Antibody variants against a ribonuclease P protein

The target, the ribonuclease P protein component from Gammaproteobacteria: MTEANTETPSSHRFRHPSRIPDKASFGRVFKQANRSRDKMFTILYRDNRSNKARLGLAVSKKNCRKATGRNRLKRIIRESFRDEQGHLSGIDIVVLNQPAATNANNKALFLSLKKHWQHCSDQTPKTAG

The starting antibody Fv: VH: QVQLQESGPGLVKPSETLSLTCTVSGFSSDLGVLHWVRQAPGKGLEWLGVISGDDYIDYNTPFTSRLTISVDTSKNQFSLKLSSVTAADTAVYYCARSEDAGFAHWGQGTLVTVSS VL: EIVLTQSPDFQSVTPKEKVTITCRASQSVSNYLHWYQQKPDQSPKLLIKHANQLASGIPSRFSGSGSGTDFTLTINSLEAEDAATYYCQQTHGDTFTFGQGTKLEIK

Backbone model:
Amino acid sequence: MTEANTETPSSHRFRHPSRIPDKASFGRVFKQANRSRDKMFTILYRDNRSNKARLGLAVSKKNCRKATGRNRLKRIIRESFRDEQGHLSGIDIVVLNQPAATNANNKALFLSLKKHWQHCSDQTPKTAG
Amino acid sequence: QVQLQESGPGLVKPSETLSLTCTVSGFSSDLGVLHWVRQAPGKGLEWLGVISGDDYIDYNTPFTSRLTISVDTSKNQFSLKLSSVTAADTAVYYCARSEDAGFAHWGQGTLVTVSS
Amino acid sequence: EIVLTQSPDFQSVTPKEKVTITCRASQSVSNYLHWYQQKPDQSPKLLIKHANQLASGIPSRFSGSGSGTDFTLTINSLEAEDAATYYCQQTHGDTFTFGQGTKLEIK
């Protein structure tokens, strides 16, 4: 029963290559990224000169007090990113939650994120494939 | 369309605190990624630090013990305080806003002289 | 800290000529190298971002090239208003640094 495999069979499973890999890369996004903001999220993004989309999460306790709420937001953000990462090739993205995201329903959160992903894609030149 | 304007005293005594404010206008969504840069007379440009929204602040290494950057989003202002100043801190101080890493918008700069 | 070394420090140039200014980084900055123009008593003005992308409102006679450690700013057919000091800047490292500047004068 206890298989070592906790992964779903889905090809959409979030994996290490989709993450911003180190503290220095994370800090560079904070310091020099473009910003996209609505009432749910602030998105920081910059070109990473690779063929991969990479995600960082800065889901704060200040804006979402309960750990279960933060875990819910992290799962939704990762799910949304996985669905759209083909359009985000070559972009490092950090997602920060705003207070209103904590009690927003799933449909509203996914809609907000989708608009942000499109904005990031539109504002960043594609890496030659 | 984005505009930045520095303000603050032009003269500061040694060992005191230099205090400047930058007012930001013409932005579409938020204050963005904001920097302080200085230029000593006849010298080049020196990056001091950055504030990215109210979530992230970082300072150039030599300034980590003396420099404080802060933001007041209700007034669309961000501020610099540099403590324990000496004549070496005499410079024109600029605020700047970056877009896609490039510093696309600059204030006019304000000269601060540190003198007895 | 990433040190940027510009060359030359100073250049006197005839109008209509081509000017090149180089910037060498002490370690790779990828394409996070930007160029600014600064006239006396004015703020710096962004010319080129990401090594080769012309900033908004900048004349097409300005261009940039390079990646990694070696970068060049080119002014094709110099105009009198191009007399200024030019700075490169890197935003790849943990701290951002500028080159020492290149002063360009018109003969």

The site spans a helix bearing Phe30, Lys31 and Gln32 and neighbouring strands bearing Arg35, Arg37 and Arg46, so it is rich in positive charge. Antibody residues carry H: (heavy) or L: (light) and are numbered sequentially along each chain; target residues have no prefix. All structures and binding outcomes here are computer predictions, not measurements.

The first candidate is H:p.Tyr56Phe, at a ring resting against Phe30 and Lys31. Predicted binding is essentially unchanged, and the start remains the working design. Phenylalanine keeps both contacts and adds Gly27, suggesting that the hydroxyl is dispensable here.

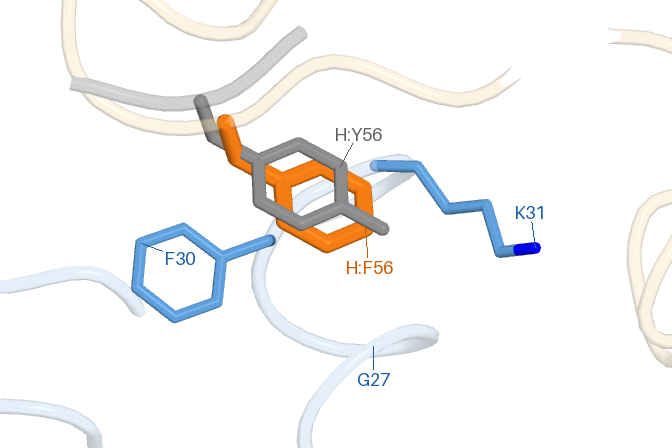
H:p.Tyr56Phe near Gly27, Phe30 and Lys31, with the old side chain gray, the new orange and the target blue. Here and below, any dashes link polar atoms that lie close in one sampled model; the text counts only contacts that most of the models share.

H:p.Asp55Glu lengthens an acid that only grazes Leu96. The modelled interaction gets stronger, and the mutation is kept. Glutamate itself just brushes Phe30 and Leu96, but H:Asp54 gains a salt bridge to Lys62 and nearby packing increases, so the benefit may be indirect.

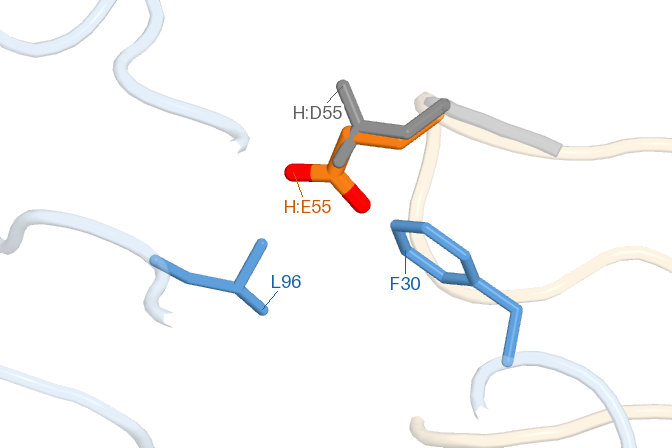
H:p.Asp55Glu near Phe30 and Leu96, with the old binder overlaid on the new pose.

H:p.Asp100Gly + L:p.Phe96Tyr alters a residue whose backbone bonds to Ala33 and a ring lying against Lys31 and Gln32. Predicted binding improves, and both enter the working design. The glycine backbone hydrogen-bonds to Asn34, while the tyrosine bonds to Gln32, which loses a bond from L:Thr91. Either mutation could be responsible.

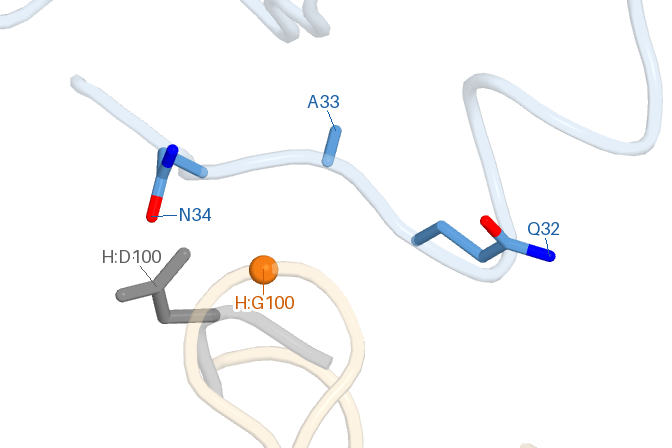
H:p.Asp100Gly with Gln32, Ala33 and Asn34.

In the working design, H:Glu55 now forms a salt bridge with Arg35 and leans on Leu96, while L:His92 skims Arg28. H:p.Glu55Asp + L:p.His92Tyr changes both. This candidate is expected to be a much weaker binder and is dropped. The tyrosine reaches Arg49, but the shorter acid loses Arg35, a plausible part of the cost.

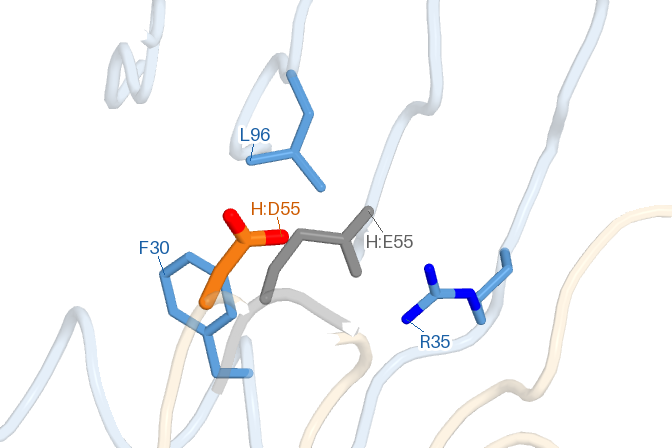
H:p.Glu55Asp with Phe30, Arg35 and Leu96.

L:p.Tyr96Phe removes the hydroxyl that bonds to Gln32. Predicted binding is reduced, so tyrosine stays. Phenylalanine settles against Lys31 and Gln32, and the backbone bond from L:Thr91 to Gln32 disappears. Hydrogen bonding around this glutamine seems to matter in the present setting.

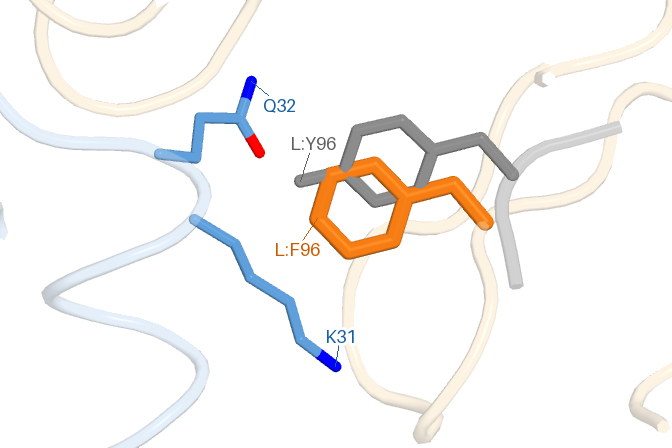
L:p.Tyr96Phe beside Lys31 and Gln32.

H:p.Asp30Trp + L:p.Tyr32Phe replaces an acid paired with Arg35 and a tyrosine that bonds to Arg46 and touches Arg49. The modelled interaction gets far weaker, and neither is kept. Tryptophan lies against Ala33, Arg35 and Leu44, and phenylalanine against Arg46. Such packing probably cannot replace polar bonds to the arginines.

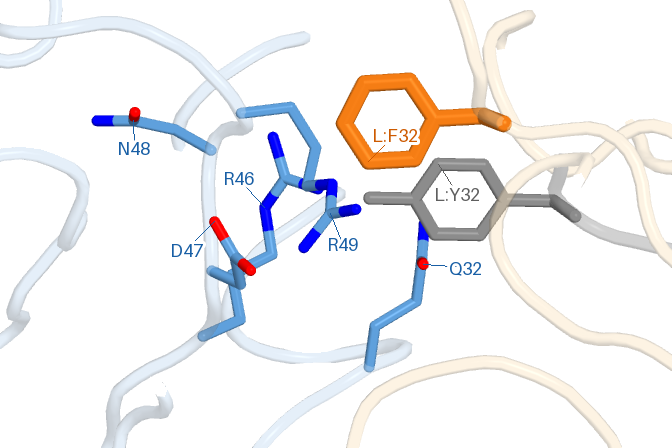
L:p.Tyr32Phe near Gln32, Arg46, Asp47 and Arg49.

Next, H:p.Gly32Trp + H:p.Gly53Tyr + H:p.Tyr56Asn enlarges two glycines at the fringe of Arg35 and removes the ring covering Gly27, Phe30 and Lys31. The combination is expected to hurt and is set aside. The antibody sits differently, with H:Tyr53 on Phe30, H:Asn56 bonded to Lys31 and H:Trp32 lacking a stable target contact. The added bulk may force this shift.

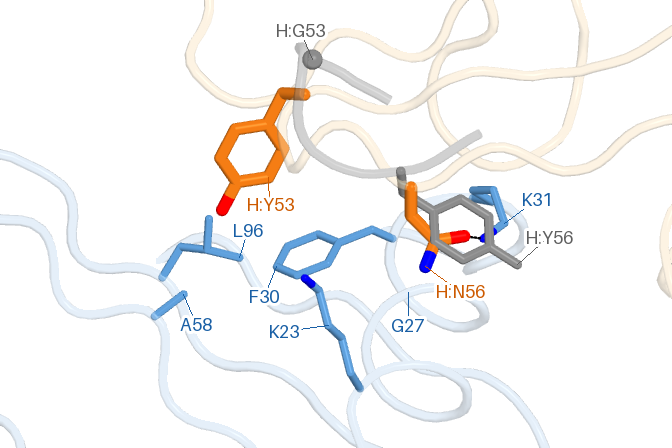
H:p.Gly53Tyr + H:p.Tyr56Asn near Gly27, Phe30 and Lys31, with the old binder overlaid on the new pose.

H:p.Gly53Trp + H:p.Tyr56Ile again changes a glycine beside Arg35 and the ring on the helix. Predicted binding falls sharply, and the working design stands. No reliable pose emerges, so contacts cannot explain the loss.

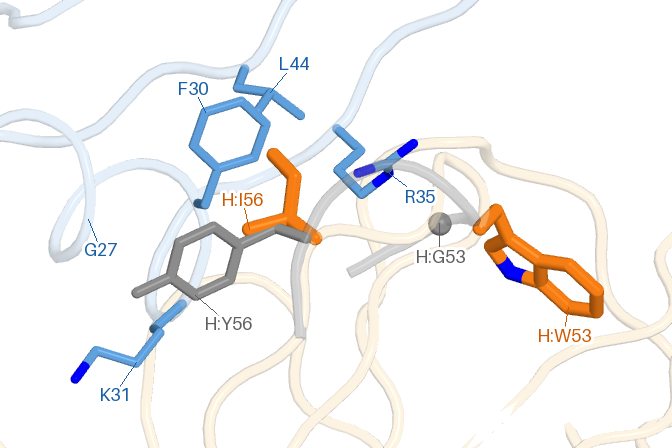
H:p.Gly53Trp + H:p.Tyr56Ile overlaid on the earlier pose, near Phe30, Lys31 and Arg35.

H:p.Asp30Trp + H:p.Glu55Ser removes the acids paired with Arg35. The result is expected to be a far weaker binder and is discarded. Tryptophan merely grazes Arg37, serine finds no lasting partner, and H:Ser52 loses a hydrogen bond to Arg35. That arginine appears to need negative charge around it.

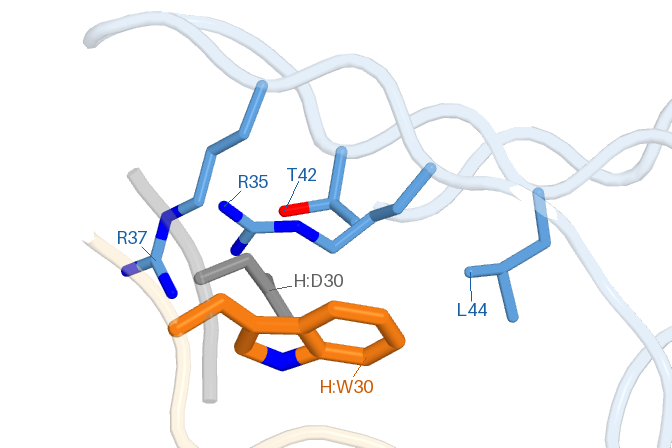
H:p.Asp30Trp with Arg35, Arg37, Thr42 and Leu44.

H:p.Glu55Asp, now alone, shortens the acid touching Arg35 and Leu96. The modelled interaction weakens, so glutamate remains. Aspartate makes the same contacts here, leaving the cause unclear; perhaps glutamate's extra methylene lets it reach them more comfortably.

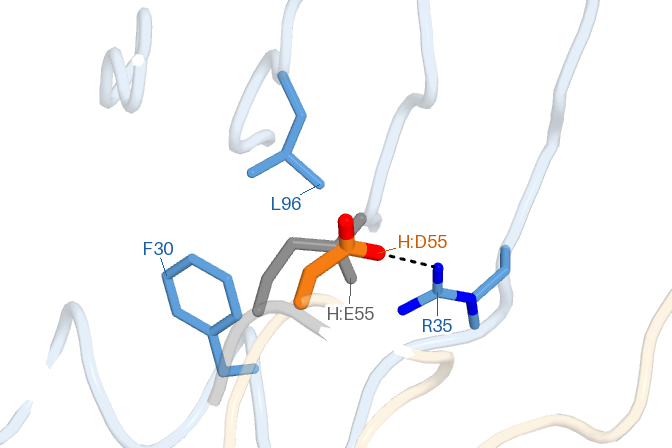
H:p.Glu55Asp beside Phe30, Arg35 and Leu96.

H:p.Gly100Leu adds a side chain where only the backbone engages Asn34. It is expected to help, and joins the working design. Leucine preserves that bond and nestles against Ala33, Asn34, Arg46 and Pro125, while H:Ser29 and H:Asp30 pick up Arg37. It probably fills space that glycine leaves empty.

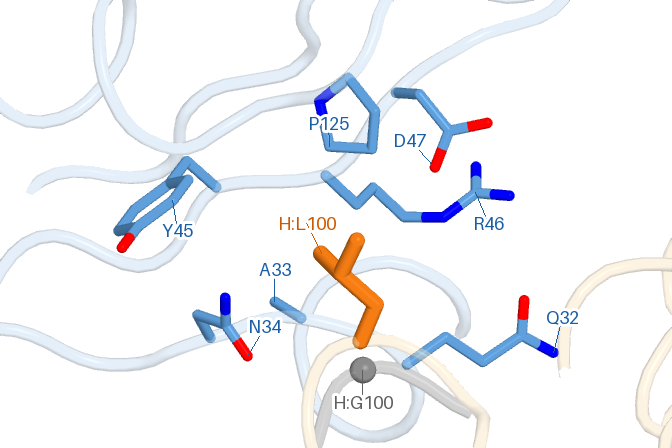
H:p.Gly100Leu among Ala33, Asn34, Arg46 and Pro125.

H:p.Asp58Tyr + H:p.Gly102Ala + L:p.Tyr96Phe changes an acid paired with Lys31, a glycine without a regular target partner, and a tyrosine that now only skims Lys31 and Gln32. Predicted binding is improved, and all three carry forward. Both new rings lie against Lys31, which gains a hydrogen bond from H:Tyr56; the alanine stays out of steady contact. Lysine's long hydrocarbon stem may suit aromatic neighbours, and the L:Tyr96 hydroxyl may be expendable once it no longer bonds to Gln32. No single mutation can be credited.

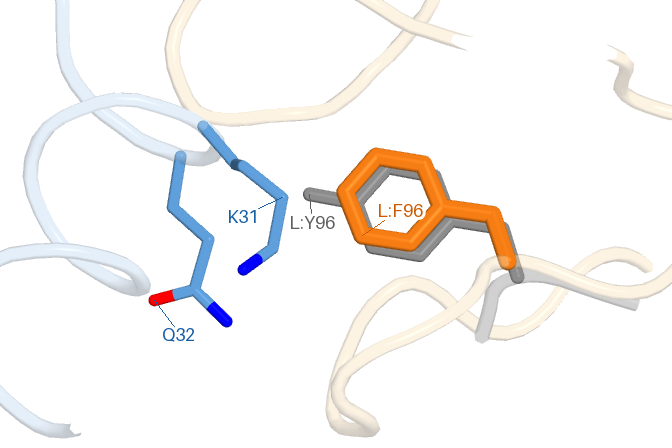
L:p.Tyr96Phe with Lys31 and Gln32.

H:p.Leu100Lys + L:p.Asn31Pro + L:p.Thr91Ile replaces the leucine against Ala33, Asn34 and Arg46, an asparagine brushing Arg49, and a threonine whose backbone bonds to Gln32. The modelled interaction gets much weaker, and the candidate is dropped. Its placement is too uncertain to read contacts from, though charge repulsion or loop distortion could contribute.

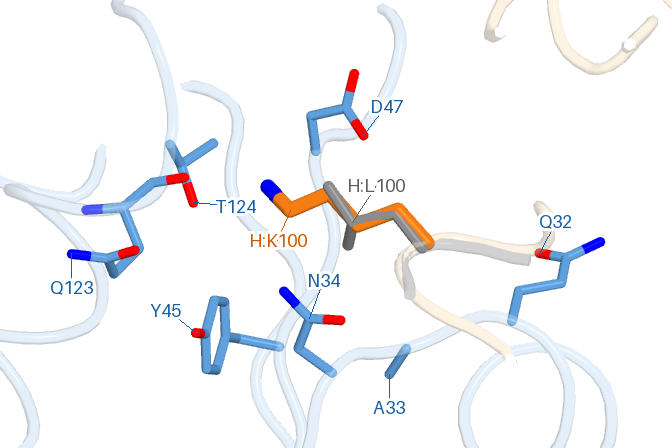
H:p.Leu100Lys overlaid on the earlier pose, near Gln32, Ala33 and Asn34.

In H:p.Gly32Gln + H:p.Ser52Trp + L:p.Ser30Tyr, the most connected old residue is H:Ser52, hydrogen-bonded to Arg35 and the Phe30 backbone; H:Gly32 and L:Ser30 lightly touch Arg35 and Arg49, respectively. Predicted binding is greatly reduced, and none is kept. Without a dependable pose, crowding by tryptophan is only a guess.

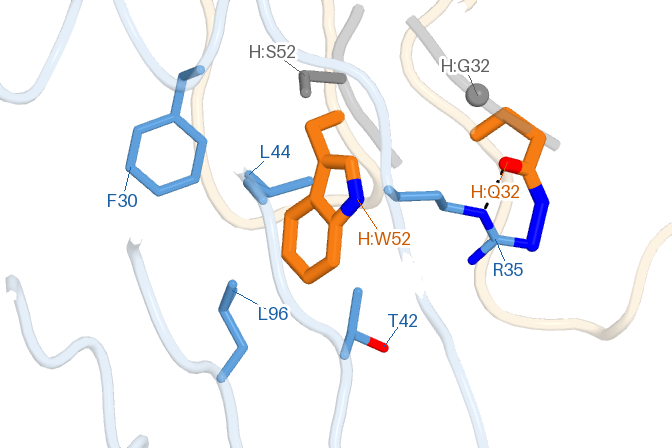
H:p.Gly32Gln + H:p.Ser52Trp near Phe30, Arg35 and Leu44.

The best design overall carries H:p.Asp55Glu + H:p.Asp58Tyr + H:p.Asp100Leu + H:p.Gly102Ala and is expected to be a far stronger binder than the start: VH: QVQLQESGPGLVKPSETLSLTCTVSGFSSDLGVLHWVRQAPGKGLEWLGVISGDEYIYYNTPFTSRLTISVDTSKNQFSLKLSSVTAADTAVYYCARSELAAFAHWGQGTLVTVSS VL: EIVLTQSPDFQSVTPKEKVTITCRASQSVSNYLHWYQQKPDQSPKLLIKHANQLASGIPSRFSGSGSGTDFTLTINSLEAEDAATYYCQQTHGDTFTFGQGTKLEIK

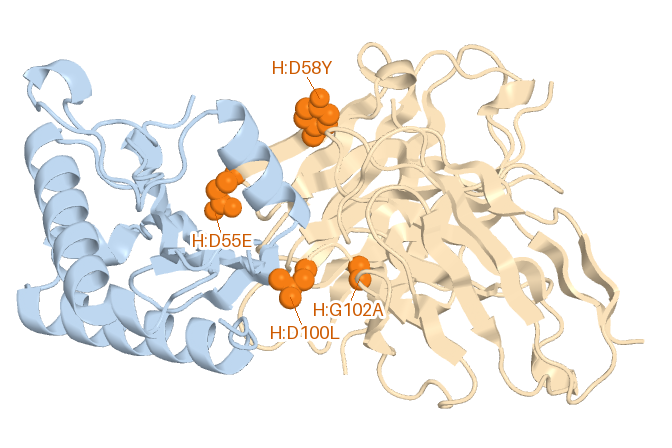
The final complex, with the target pale blue, the binder pale orange and side chains that differ from the start as orange spheres.

The predictions favor a binder that meets Arg35 with acids: aspartate at H:30, which also reaches Arg37, and glutamate rather than aspartate at H:55. Around Lys31 they favor aromatic rings, with tyrosine or phenylalanine at H:56 and, on the evidence of a combined change, H:Tyr58 and L:Phe96. Leucine at H:100 supplies packing beside Ala33 and Asn34, while the backbones of H:Ala101 and L:Thr91 hold Gln32.

They also favor keeping H:Gly32, H:Ser52 and H:Gly53 small and retaining L:Tyr32. The changes to avoid, each seen only alongside other mutations, are bulk at those small residues, loss of the H:56 ring, lysine at H:100 and removal of the acids around Arg35.